The target, an EAL domain-containing protein from an unclassified Dyella (possibly one domain of it): LRLRLGVNLSAVQLMQPNLLEVVSNALRDSGLDPGLLEMEVTESISIKAAPNLMENLHGLHKLGCRIAIDDFGTGAASLDYLRKLPADRIKIDQSFVRNIGVDPDDEAIVRTTIEMAHRLKRGVVAEGVEIEQHLQFLRANHCDELQGYLFCRPLPVMSFDKLLSERQRLMATTST

The starting design, a 63-residue minibinder: MKEFDLEFERGGKKYRAKIELYPTYNLKDESVEIDANVNFEDDDVDVFLSLLKDLREFLEELE

The binder's third strand pairs with target R2, R4 and G6, while its second strand and the following loop meet target D144 to Q147. Its helix lies against a largely nonpolar target surface that includes V7, L9, V22, V23, A26 and L32. Further contacts reach the target's C-terminal region, from F160 to M171.

All structures and binding outcomes here are predictions, with no experimental measurement behind them. Each variant is compared with the baseline, the best design up to that point, and every change is in the binder.

## Variant 1: E33Q+L55K

With E33Q+L55K, predicted affinity falls. Binder E33, on the third strand, forms salt bridges with target R2 and R4; neutral glutamine keeps only packing against R4. In the helix, L55 grazes target M171, whereas lysine finds no steady partner. The lost charge pairing is a plausible cause, but so is replacing a nonpolar helix residue with a charged one, and this variant cannot separate them.

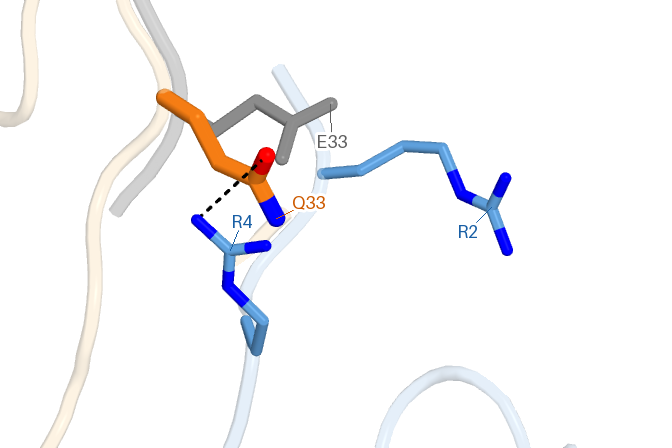
E33Q beside target R2 and R4, with the old side chain gray, the new one orange and target residues blue. Throughout, dashed lines are the polar contacts of just the one model drawn; the description keeps to bonds found in a majority of the models.

## Variant 2: E9Q

E9Q leaves predicted affinity about the same. On the binder's first strand, glutamate only brushes target S175 and T176, and glutamine only brushes A172. Neither engages the target firmly, which may be why the charge matters little. The baseline stands.

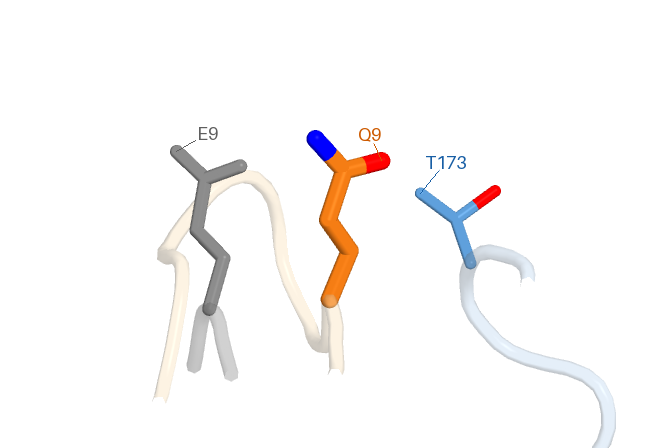
E9Q with target T173.

## Variant 3: E33D

E33D is predicted to be harmless, though it brings no gain and is not kept. Aspartate is one methylene shorter than glutamate, yet it retains both salt bridges to target R2 and R4 and still sits near the like charge of target E145. Either acid appears able to serve this arginine pair.

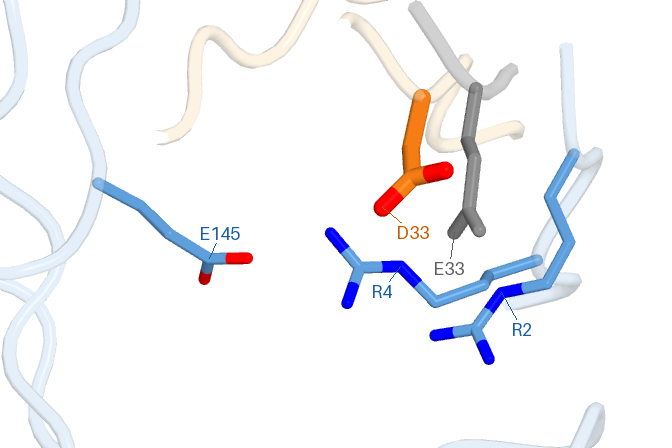
E33D with target R2, R4 and E145.

## Variant 4: T24A+F58Y

The pair T24A+F58Y is computed to be unfavorable. Binder T24, on the second strand, packs against target E145 and Q147 and hydrogen-bonds to Q147. Alanine, lacking the hydroxyl, barely reaches them. In the helix, F58 rests on target R167 and M171, but tyrosine holds no steady contact, and the nearby salt bridge from binder E61 to R167 disappears. Either change could account for the decline.

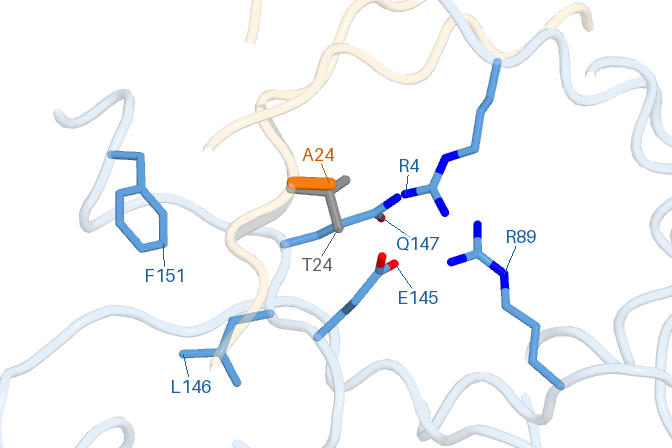
T24A with target R4, R89, E145, L146, Q147 and F151.

## Variant 5: V32N

Predicted affinity hardly moves with V32N. Valine, early in the binder's third strand, packs against target L155; the polar asparagine gives this up and just skims target L1 and R2. A salt bridge appears between binder E30 and target R139, so the small nonpolar contact may be either dispensable or compensated. Valine stays.

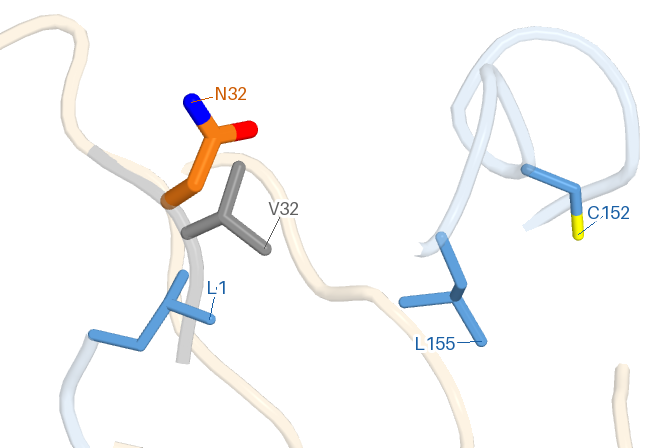
V32N with target L1, C152 and L155.

## Variant 6: L59A

L59A is computed to be neutral. Leucine in the binder's helix touches target L3 and L5, while alanine reaches only L3. Meanwhile binder F4, L6 and F58 find new partners in target L163 and L170. This part of the interface seems able to accommodate a smaller side chain, but the baseline is unchanged.

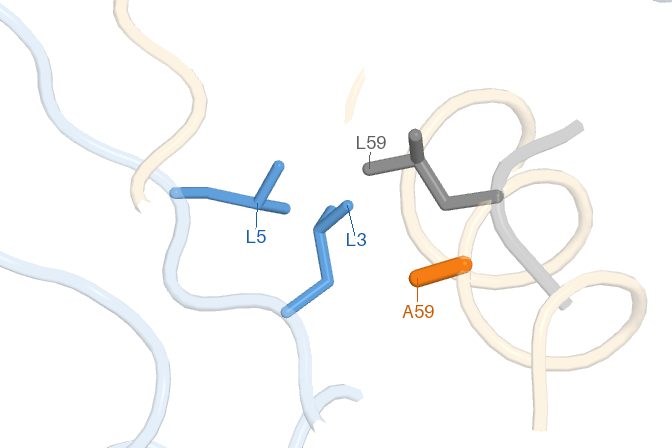
L59A with target L3 and L5.

## Variant 7: Y25H+E63F

Predicted affinity rises with Y25H+E63F. On the binder's second strand, histidine does what tyrosine did, packing against target F151 while its backbone hydrogen-bonds to L146. At the binder's C-terminus, glutamate scarcely meets target L1, whereas phenylalanine packs against it, a natural pairing of nonpolar groups. Binder E30 also gains a salt bridge to target R139. This variant alone cannot divide the credit, and both changes enter the baseline.

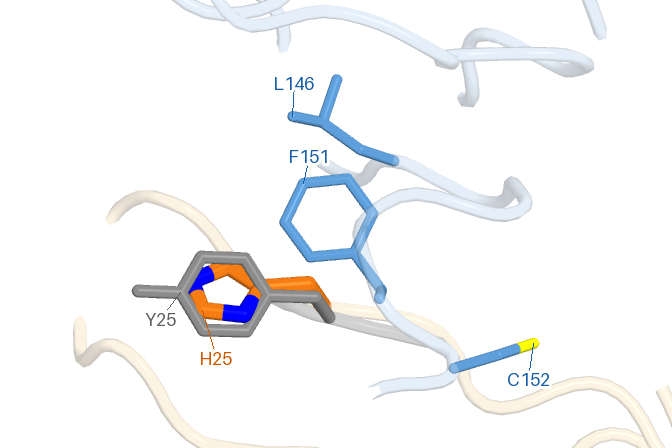
Y25H with target L146, F151 and C152.

## Variant 8: L62F

L62F is predicted to be harmful. Leucine, just past the binder's helix, packs against target L163, and phenylalanine exchanges that partner for F160. Both pairings are nonpolar, so the contacts offer no clear explanation; the larger, rigid ring may simply fit less well. Leucine is retained.

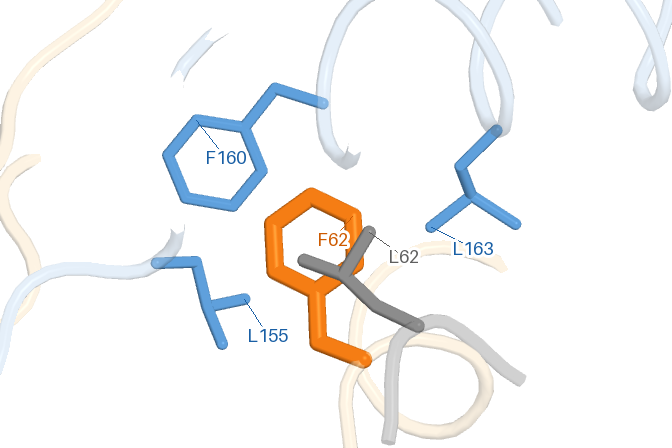
L62F with target L155, F160 and L163.

## Variant 9: N37L

N37L increases predicted affinity. Asparagine, on the binder's third strand, makes only glancing contact with target G6 and E40. Leucine packs against G6 and V7, right beside the backbone hydrogen bonds that join the two proteins. Glycine has no side chain, so it probably leaves room for leucine to cover the paired strands with nonpolar surface. The change is carried forward.

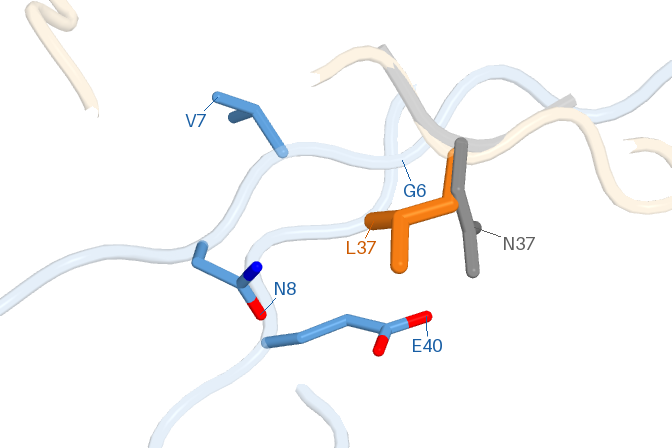
N37L with target G6, V7, N8 and E40.

## Variant 10: F40Q

Predicted affinity falls sharply with F40Q. Binder F40, in the loop between the third strand and the helix, has no steady target contact, and glutamine merely brushes target Q13. Yet the binder shifts on the target: its D43 loses a backbone hydrogen bond to Q13, and its F48 and L49 lose target L37 and A26, respectively. One inference is that phenylalanine supports the loop and helix from within the binder.

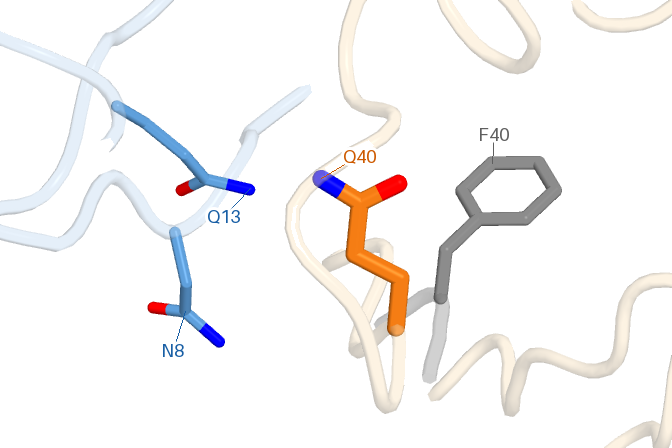
F40Q with target N8 and Q13.

## Variant 11: F58E

F58E is computed to be favorable and joins the baseline. By this stage F58, in the binder's helix, has no steady target contact, and glutamate makes none either. Elsewhere, a hydrogen bond from binder N39 to target N8 is lost. The contacts do not explain the gain. Glutamate may suit a solvent-facing helix position better than an unpartnered aromatic ring, but that is conjecture.

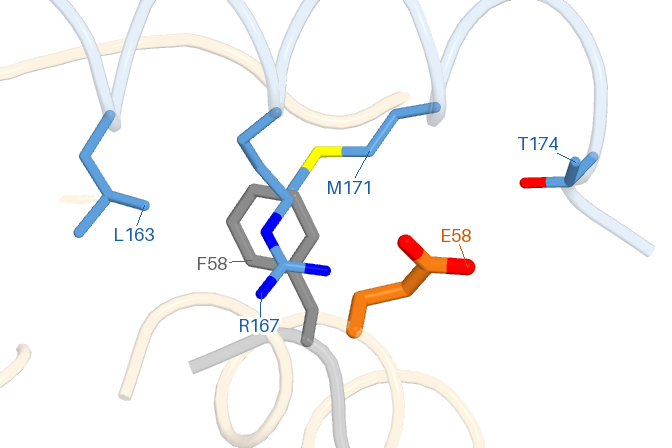
F58E with target L163, R167, M171 and T174.

## Variant 12: H25Y

Restoring tyrosine with H25Y makes little difference to predicted affinity, so histidine stays. Both residues pack against target F151 and keep the backbone bond to L146. Tyrosine adds packing on L146, while the salt bridge from binder E30 to target R139 goes. The near equivalence suggests that E63F supplied the gain in variant 7, although the surrounding design has since changed.

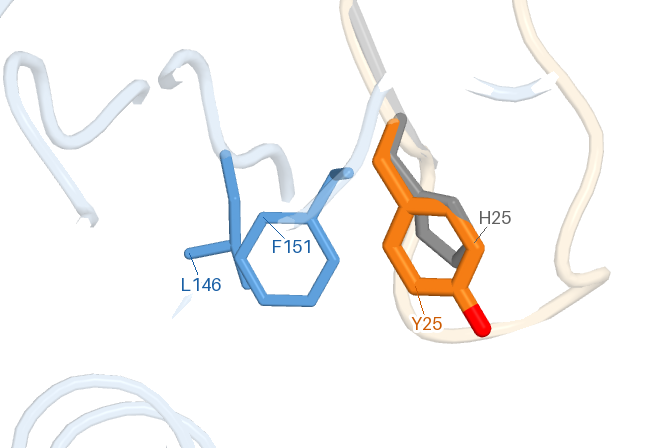
H25Y with target L146 and F151.

## Variant 13: F40Q

On the baseline that now includes F58E, F40Q causes a large decrease in predicted affinity. As before, phenylalanine has no steady target partner and glutamine only grazes target Q13. The losses lie along the binder's helix, where V45, F48 and L52 part from target L9, L37 and L27, respectively. This again suggests that F40 helps position the helix.

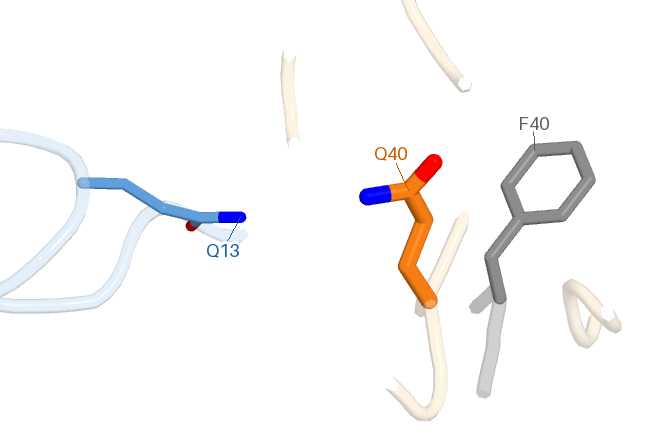
F40Q with target Q13.

## Variant 14: I34V+D42V

I34V+D42V is computed to be strongly unfavorable. On the binder's third strand, valine preserves isoleucine's packing against target L1 and L3 and its backbone bonds to R2 and R4. Loop position 42 has no steady target contact as either aspartate or valine. Just beyond it, however, binder D43 loses its backbone bond to target Q13, and V45 loses target L9 and Q13. A disturbed loop is plausible, since aspartate often stabilizes turns, but the smaller residue at position 34 may also contribute.

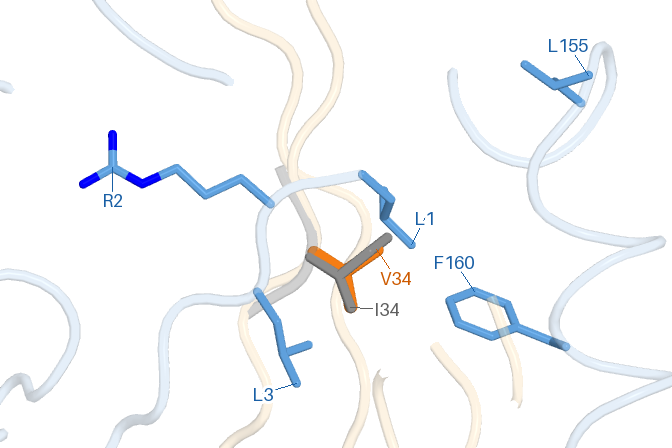
I34V with target L1, R2, L3, L155 and F160.

## Variant 15: L27E+F40Q

With L27E+F40Q, predicted affinity drops steeply. Binder L27, in the loop after the second strand, packs against target R139, C143 and L146. Glutamate gives up C143, keeps the backbone bond to target D144 and forms a salt bridge with R139, while binder E30 loses its own. Glutamine at position 40 again just touches target Q13, the binder shifts, and its V45 leaves target L9 and Q13. F40Q alone carries a large predicted penalty, so the effect of L27E remains unknown.

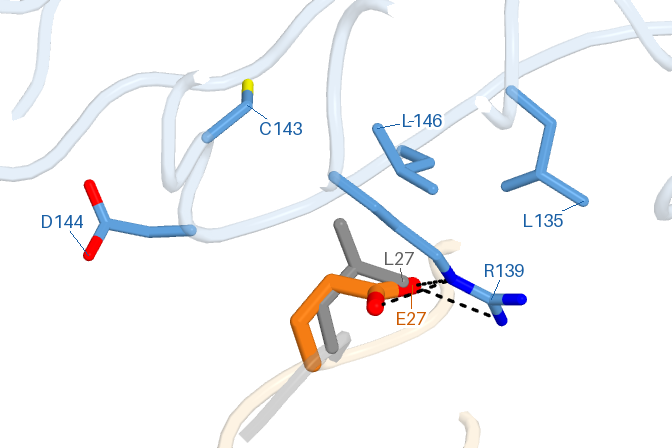
L27E with target L135, R139, C143, D144 and L146.

## Variant 16: L49F

Predicted affinity decreases with L49F. Leucine in the binder's helix sits against target V22, V23 and A26. Phenylalanine keeps these and reaches target M39 too, but binder V45, F48 and L52 lose target L9, L37 and L27, respectively. The bulkier ring probably gains its extra contact by unsettling its neighbors, and it is not kept.

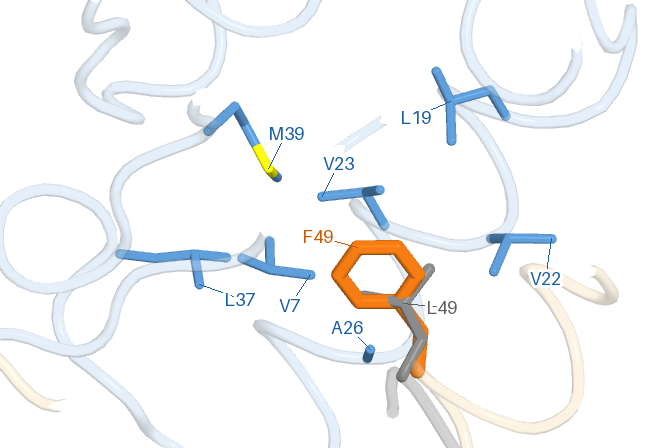
L49F with target V7, L19, V22, V23, A26, L37 and M39.

## The final design

The best design is variant 11, which carries Y25H+N37L+F58E+E63F. Its interface is modelled with confidence, and its predicted affinity is far above that of the start.

Its sequence: MKEFDLEFERGGKKYRAKIELYPTHNLKDESVEIDALVNFEDDDVDVFLSLLKDLREELEELF

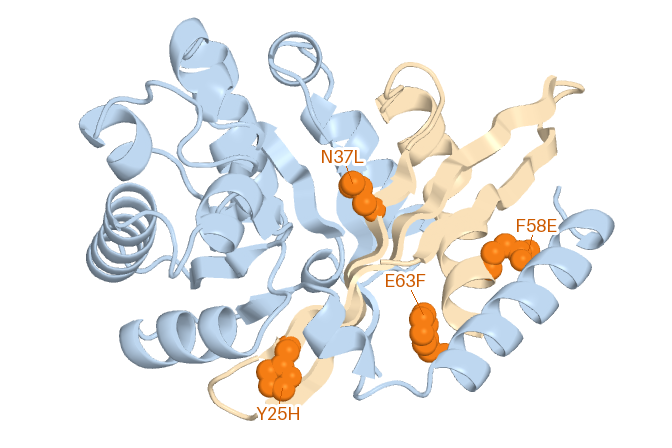
The final complex, with the target pale blue, the binder pale orange and side chains that differ from the start shown as orange spheres.

## What this target wants from a binder

The predictions favor a binder that pairs its backbone with two stretches of the target: positions 34, 36 and 38 with target R2, R4 and G6, and positions 25 and 27 with target L146 and D144. Acids at binder positions 33 and 35 complement target R2, R4 and R89, with glutamate or aspartate serving at 33. Binder T24 offers a hydrogen bond to target Q147, and either histidine or tyrosine at 25 covers target F151.

Nonpolar side chains are favored where they fit: leucine at 37 over target G6 and V7, and probably phenylalanine at 63 against target L1 and L3. Binder V45, F48, L49 and L52 carry the helix contact. Leucine is preferred to phenylalanine at both 49 and 62, so added bulk is no reliable route to higher predicted affinity. Positions 9, 32 and 59 tolerate the changes tried, and 58 does better with glutamate than with phenylalanine.

Above all, the predictions favor keeping binder F40, even though it has no steady contact with the target. They argue against glutamine there and against the pairs I34V+D42V, E33Q+L55K and T24A+F58Y, although the individual changes in those pairs remain untested alone.